How does a binder get hold of a β-strand that offers backbone hydrogen bonds, hydrophobic side chains and charges of both signs, all within a short stretch? Each polar group it buries needs a partner to replace water, and each nonpolar patch needs a matching shape. That is the problem posed by our target, a DUF3889 domain-containing protein from Bacillaceae, at a site where strands lie beside a helix and a loop. Every structure and binding outcome here is computed, and none is measured.

The target sequence is: MKKLLLCLTLTFISFTNLAWFSPAHAVESREPAYAKWGKLAMQKTKEKYPKAAIYDYLHVKREQQGNMSKETFKLWLNENNQKFTVIVSIEFNTSSEAVSKISFKEE

The starting nanobody is: QWQLVESGGGLVQAGGSLRLSCTASGFTFSLYNMGWYRQTAGNEREWVAFIRSDYPARYADSVKGRFTISRDNAKNTVYLQMNSLKPEDTAVYYCAAMERERGGFPLYWGQGTPVTVSS

Numbering runs sequentially along each chain and follows no antibody scheme. In the starting model, the binder's framework lies along the target strand, with binder Y37 and W47 hydrogen bonding to the backbone of target H59 and V60, respectively. From CDR2, R52 and R58 form salt bridges with target D56. From CDR3, F105 nestles among target A35, G38, Y57, H59 and F73. We compare each mutant with the baseline, meaning the best design up to that point, and every substitution is in the binder.

We begin with F50→S in CDR2, which is predicted to weaken binding. The phenylalanine rests against target L58, and with serine the model cannot place the binder reliably. A small hydroxyl side chain presumably leaves that hydrophobic leucine uncovered.

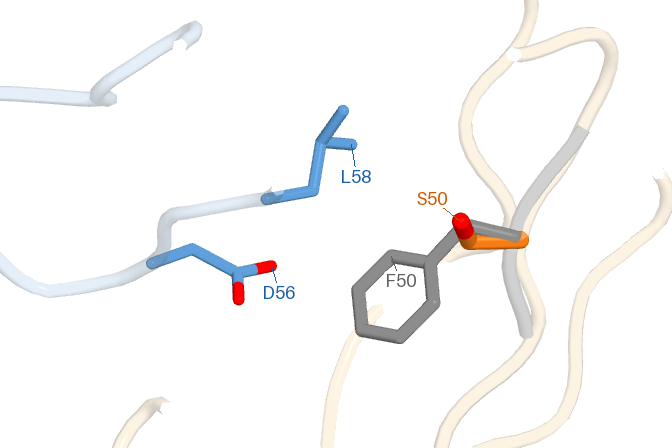
F50→S is laid onto the baseline pose near target D56 and L58, with the old side chain gray, the new one orange and target residues blue. Here and below, any dashes link polar atoms that lie close in one sampled model; the text follows the consensus of the predictions, so the two can differ.

In CDR3, R102→E/G103→D/G104→S makes predicted affinity far lower. Binder R102 lies against target Y57, G103 skims D56 and Y57, and G104 pairs its backbone with those of target Y57 and H59. The mutant has no dependable pose. New acids near target D56 could be repelled, and the loop may need its glycines, but we cannot separate these effects.

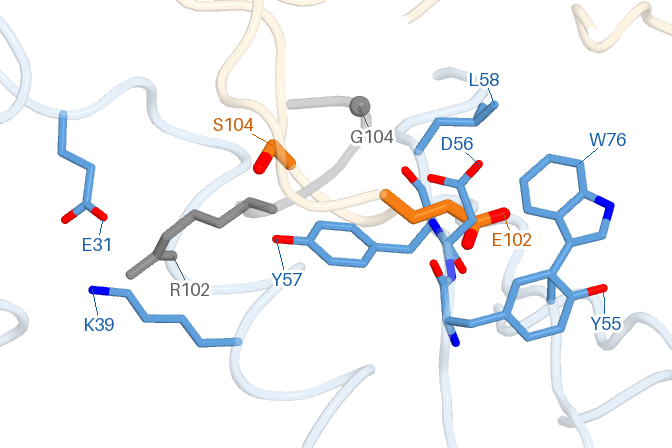
R102→E and G104→S are overlaid on the baseline pose, with target residues including K39, D56 and Y57.

L107→Q is predicted to be tolerated, with binding about unchanged. The leucine only grazes target P32, and the glutamine only grazes target Y34, so there seems little to lose or gain in the exchange. The baseline keeps its leucine.

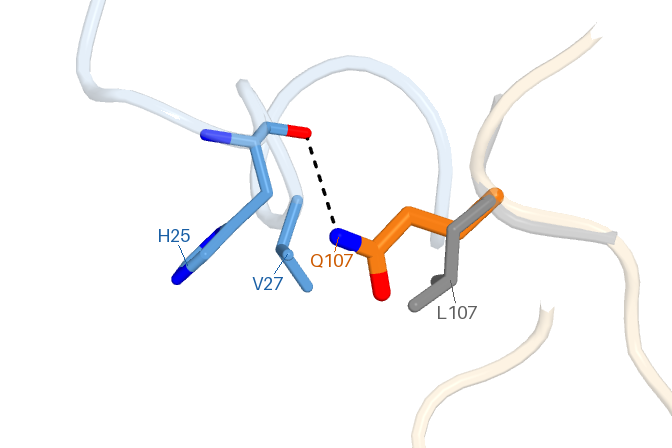
L107→Q appears near target H25 and V27, with the old binder laid onto the new pose.

With P106→V, the modelled interaction gets weaker. Valine keeps the backbone hydrogen bond to target Y34 but loses proline's packing against that residue. The pose also shifts, costing binder E46 its salt bridge to target K61, binder R102 its hydrogen bond to target Y57, and binder F105 its contact with target F73. Proline's rigid ring may therefore help position more than itself.

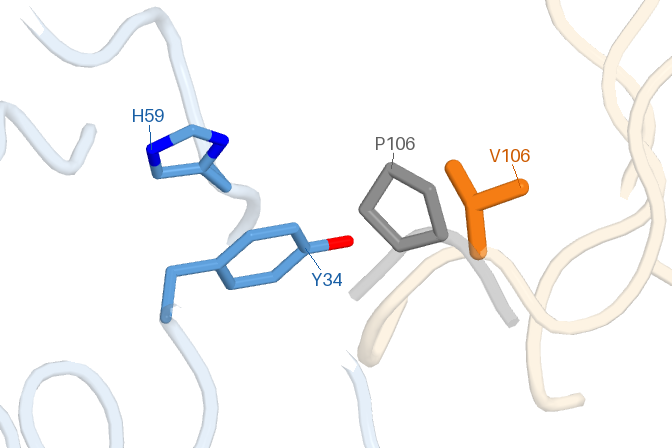
P106→V is shown with target Y34 and H59.

R102→N/G103→V/G104→S is predicted to diminish binding greatly. The original segment hydrogen bonds to target Y57 and H59, while the replacement yields no trustworthy complex. No acid is introduced this time, so added negative charge is not needed for a large loss. Glycine can adopt backbone angles that other residues resist, and removing that freedom is a plausible common cause.

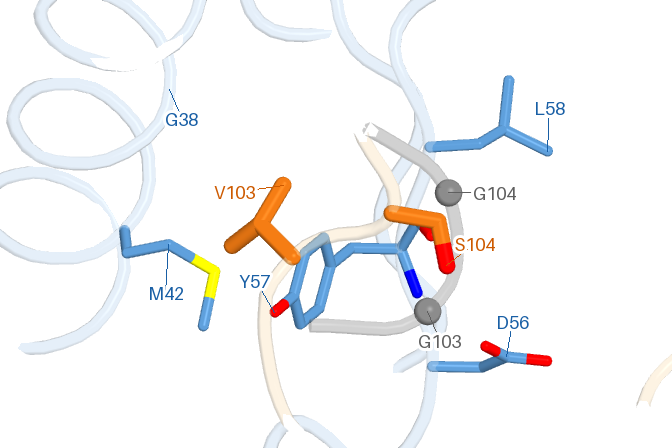
G103→V and G104→S are placed on the baseline pose beside target G38, M42, D56, Y57 and L58.

For G103→F alone, predicted affinity is lower. The glycine makes only glancing contact with target D56 and Y57, yet phenylalanine leaves the binder's placement uncertain. This suggests that the position matters through loop shape or limited room.

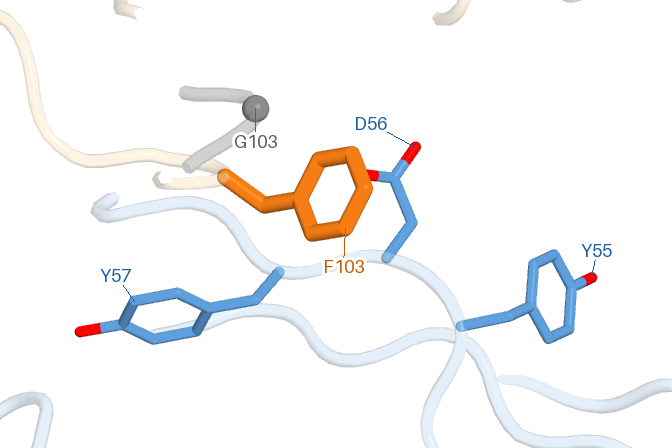
G103→F is shown beside target Y55, D56 and Y57.

R58→Y/R102→G/P106→K is predicted to be severely damaging. It removes the arginine that pairs with target D56 and leans on W76, the side chain lying against target Y57, and the proline resting on target Y34. With so much disturbed and no reliable pose to inspect, no single substitution can take the blame.

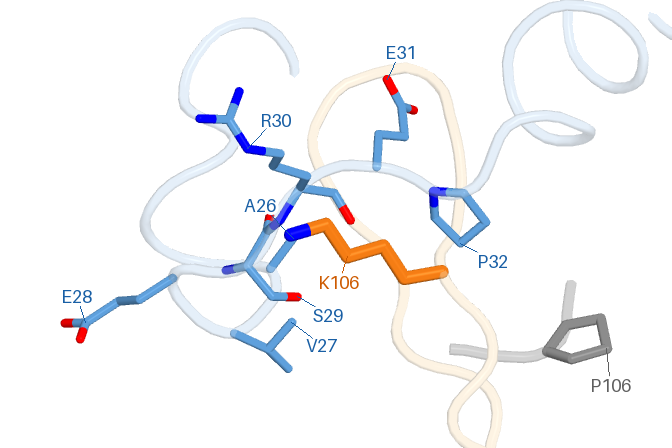
P106→K is overlaid on the baseline pose alongside target A26 through P32.

On making R102→G/G104→F/Y108→W, we find that the modelled interaction gets much weaker. Binder Y108 has no persistent target contact, whereas R102 and G104 both engage target Y57. The mutant's pose is unresolved. A phenyl ring may be hard to fit where the two backbones meet, although the other substitutions could contribute.

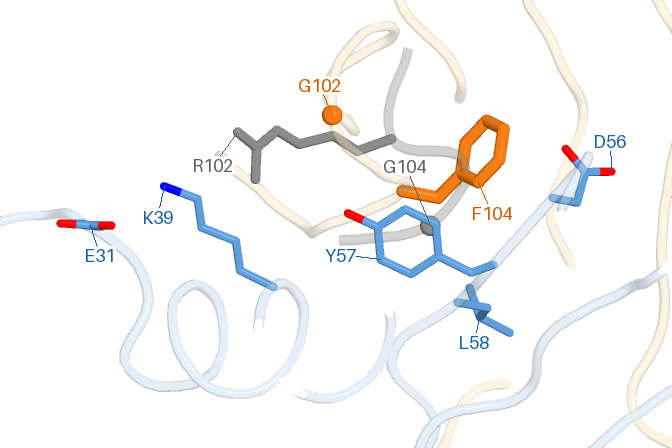
G104→F and R102→G appear with target E31, K39, D56, Y57 and L58.

R58→Y/R102→G/G104→P is predicted to weaken binding sharply, and no convincing complex emerges. Proline has no amide hydrogen to donate, so it is a poor match for a position that pairs with the backbone of target Y57 and H59. The arginine contacts with target D56 and Y57 are disturbed too, so that is only one possible explanation.

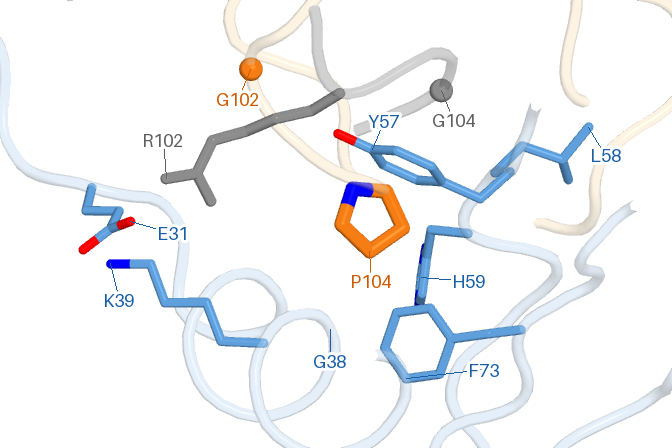
G104→P and R102→G are laid onto the baseline pose, with target residues including Y57, L58 and H59.

E101→R/R102→Y is predicted to boost binding. Binder E101 only brushes target Y57, and R101 finds no steady partner. At position 102, arginine packs against and hydrogen bonds to target Y57 but also brings its positive charge close to target K39, whereas the neutral tyrosine touches Y57 lightly. Relief of that repulsion may outweigh the lost contacts, though neither substitution is isolated here. Both go into the new baseline.

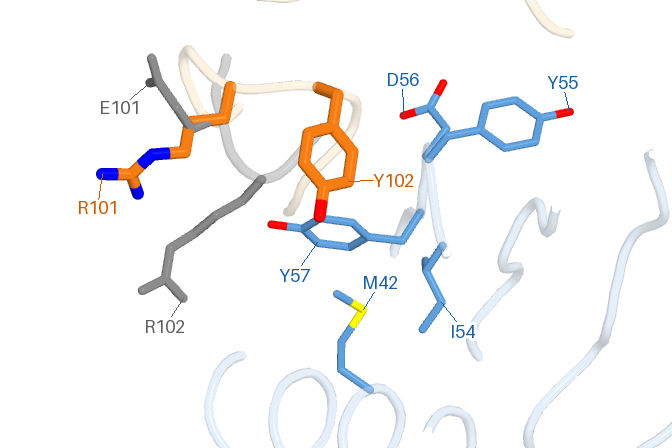
E101→R and R102→Y appear near target M42 and I54 through Y57, with the old binder laid onto the new pose.

With F105→H/P106→L, predicted affinity is much lower. In this baseline, binder F105 sits among target Y34, A35, G38, Y57, L58, H59 and F73, while P106 holds against target Y34. The mutant cannot be docked with confidence. Histidine is probably too polar for that largely hydrophobic setting, and leucine gives up proline's constraint on the backbone; either or both could matter.

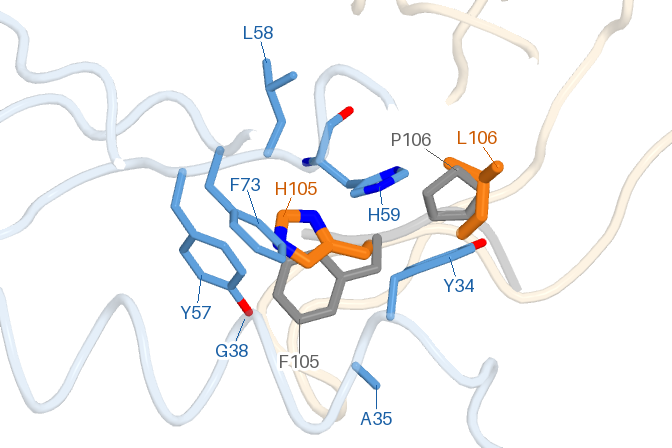
F105→H and P106→L are set on the baseline pose among target residues including Y34, Y57, H59 and F73.

Y55→G/P56→I/L107→V is predicted to be advantageous. Binder positions 55 and 56, in CDR2, have no lasting target contact before or after, and valine touches target P32 less than L107 does in the current baseline. These local contacts do not explain the gain. Elsewhere, binder D61 acquires a salt bridge with target K74, which suggests an indirect effect on how the framework sits. We carry all three substitutions forward.

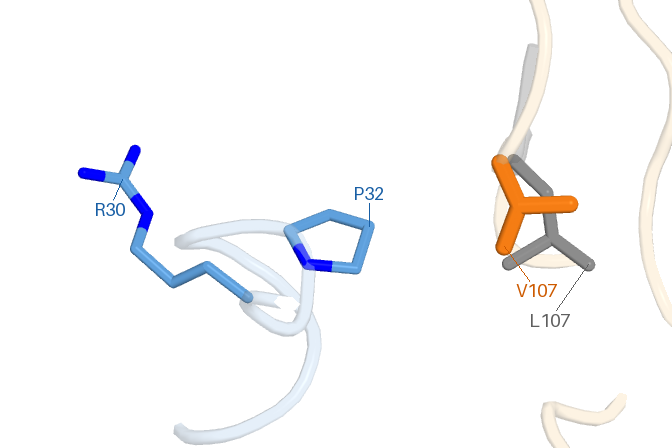
L107→V is shown with target R30 and P32.

P106→K, now on its own, is predicted to be highly damaging. Proline supplies packing and a backbone hydrogen bond to target Y34, and lysine leaves the model without a settled pose. Together with the valine result, this suggests that a compact, rigid ring suits the position better than a branched or a long, charged side chain.

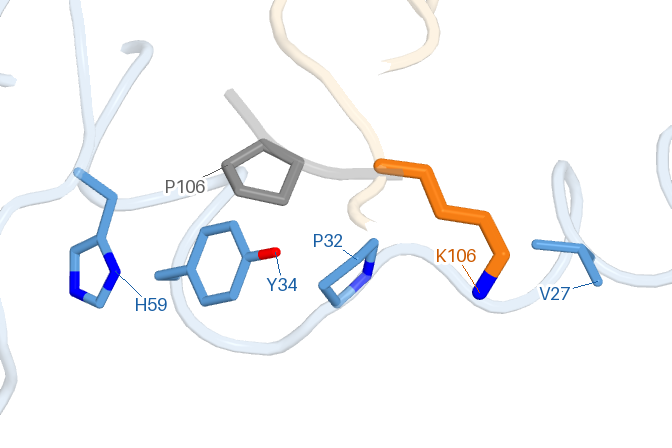
P106→K appears with target V27, P32, Y34 and H59.

After R58→Y/Y102→F, the modelled interaction gets far weaker. Binder Y58 still lies against target D56 and W76, but it offers D56 a hydrogen bond in place of a salt bridge. Binder F102 makes fuller contact with target Y57 than tyrosine does, and the bridge from binder D61 to target K74 disappears. Since packing survives, lost charge pairing is the likelier cause, although the missing hydroxyl at 102 could also play a part.

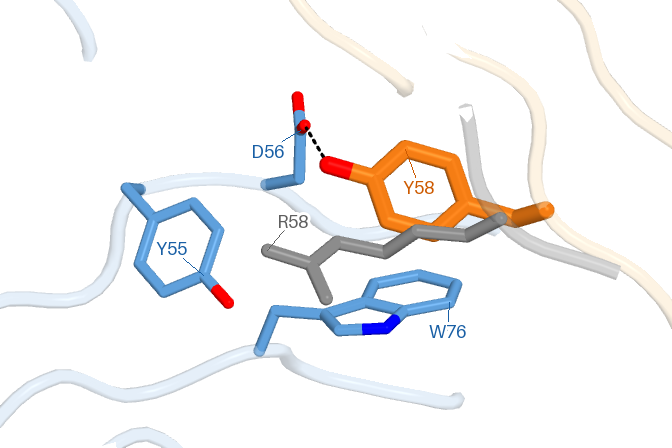
R58→Y is shown against target Y55, D56 and W76.

M98→D in CDR3 is predicted to strengthen binding. Neither residue holds a steady contact with the target, but the pose shifts. Binder R100 now forms a salt bridge with target D56, hydrogen bonds to the backbone of target Y57 and lies against that tyrosine. In exchange, binder E46 loses its bridge to target K61, and binder P106 lets go of target Y34. The aspartate seems to act indirectly, perhaps by rearranging the loop, and it joins the baseline.

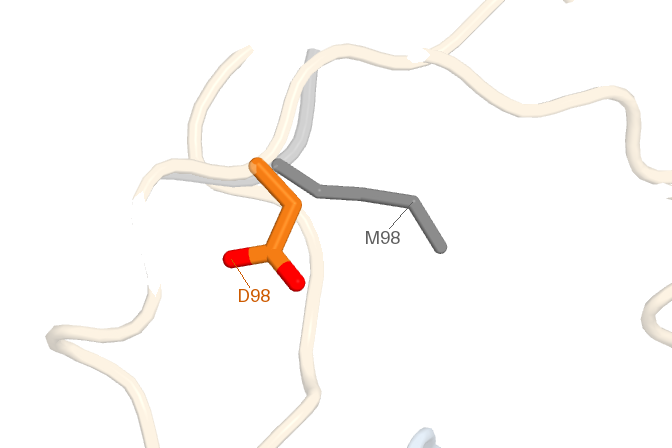
M98→D is shown with no target residue near enough to be drawn.

R100→E is predicted to diminish binding drastically. The arginine pairs with target D56 and hydrogen bonds to the Y57 backbone, while the glutamate mutant has no credible pose. Reversing the charge would set one carboxylate against another and remove a hydrogen bond donor, which plausibly accounts for the loss.

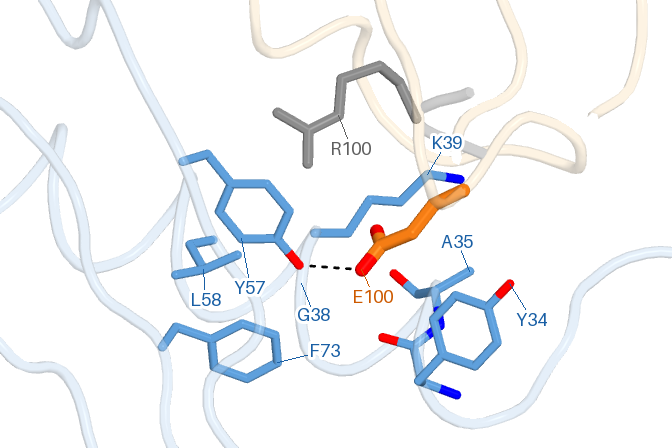
R100→E appears among target residues including Y34, K39, Y57 and F73.

For Y102→R, which restores the starting residue, predicted affinity is far lower. In the shifted baseline, the tyrosine rests on E31 and P32 of the target loop, and with arginine no pose is reliable. This isolates a preference for tyrosine over arginine in the present background, possibly because a neutral aromatic ring lies well against proline.

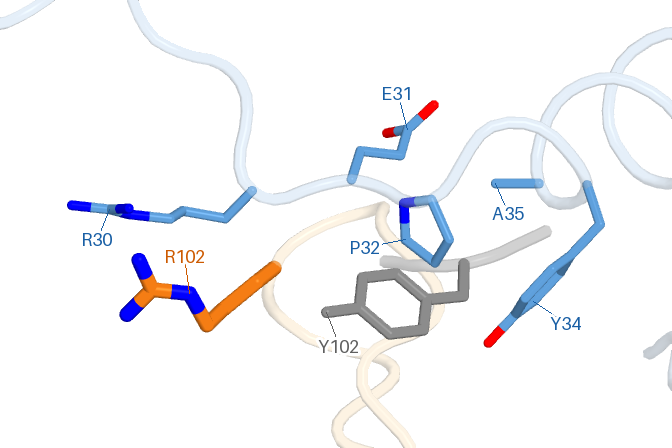
Y102→R is overlaid on the baseline pose near target R30, E31, P32, Y34 and A35.

R100→L is predicted to weaken binding greatly, and the binder's placement becomes uncertain. Leucine could in principle lie against target Y57, but its side chain can neither pair with target D56 nor hydrogen bond to the strand. Since a neutral replacement also costs so much, arginine's own polar contacts appear to matter, beyond any repulsion that glutamate adds.

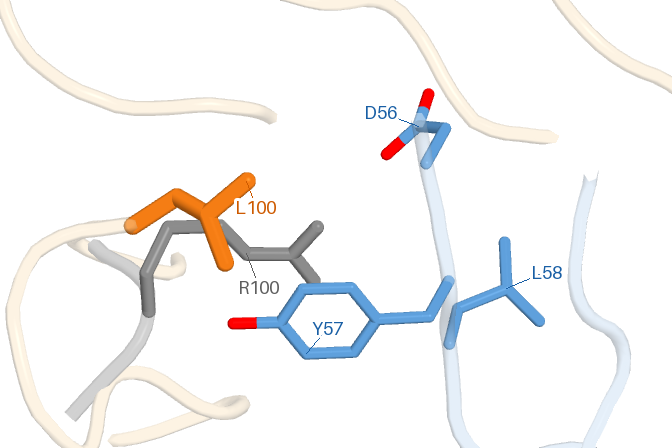
R100→L is placed on the baseline pose beside target D56, Y57 and L58.

With R58→T/Y102→V, the modelled interaction gets much weaker. Binder R58 reaches target D56 and W76, and binder Y102 covers target E31 and P32. The short, branched replacements probably reach neither patch well, but we have no dependable pose to check and cannot divide the loss between them.

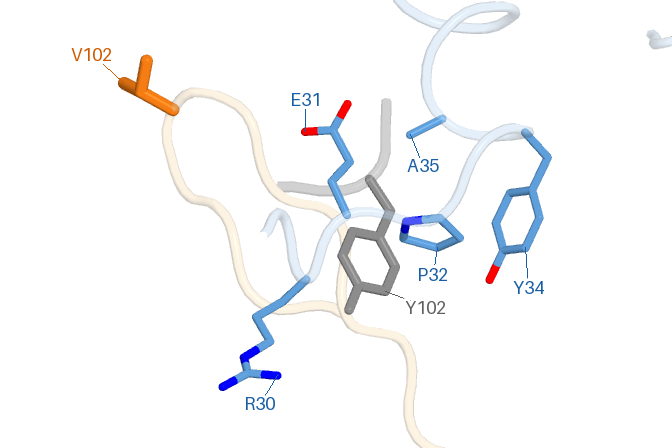
Y102→V is laid onto the baseline pose with target R30, E31, P32, Y34 and A35.

The best design in the series therefore carries Y55→G/P56→I/M98→D/E101→R/R102→Y/L107→V. Its predicted affinity is far higher than that of the starting nanobody, and its interface is modelled with confidence.

Its sequence is: QWQLVESGGGLVQAGGSLRLSCTASGFTFSLYNMGWYRQTAGNEREWVAFIRSDGIARYADSVKGRFTISRDNAKNTVYLQMNSLKPEDTAVYYCAADERRYGGFPVYWGQGTPVTVSS

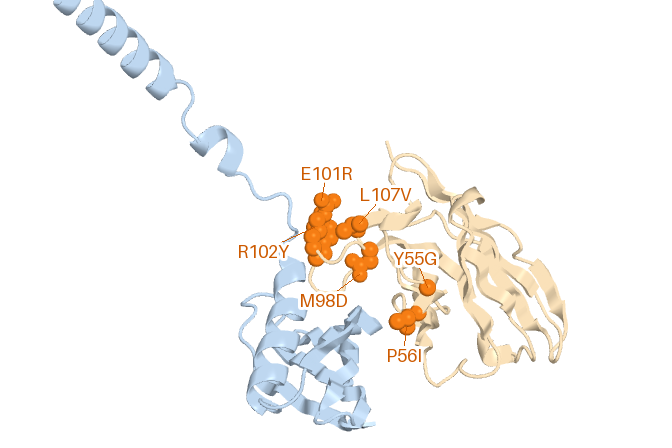
The whole final complex shows the target in pale blue and the binder in pale orange, with side chains that differ from the start as orange spheres.

So what does this target want from a binder? The predictions favor positive charge around target D56, supplied by binder R52, R58 and R100. The evidence is most direct for R100, since R58 changes only alongside other residues and R52 is never varied. They also favor satisfying the strand's backbone, with binder Y37 and G104 hydrogen bonding to target H59, and binder W47 to target V60.

Around those polar contacts, the models favor aromatic side chains. Binder F50 and W47 cover target L58, binder Y102 lies on target E31 and P32, and binder F105 sits against target Y34, H59, E71 and F73. Residues with little or no direct contact count as well, probably by shaping CDR3: aspartate is preferred to methionine at binder position 98, and glycine at 103 and proline at 106 are preferred in the backgrounds where they are tested.

The predictions argue against an acidic or purely hydrophobic side chain at binder position 100, arginine at 102 and a small polar residue at 50. Through combined substitutions, they also warn against removing the charge at 58, adding a side chain at 104 or making 105 more polar. What they favor is a loop that can lie close along the strand, with arginines for the target's aspartate and aromatic rings for the nonpolar surfaces around it.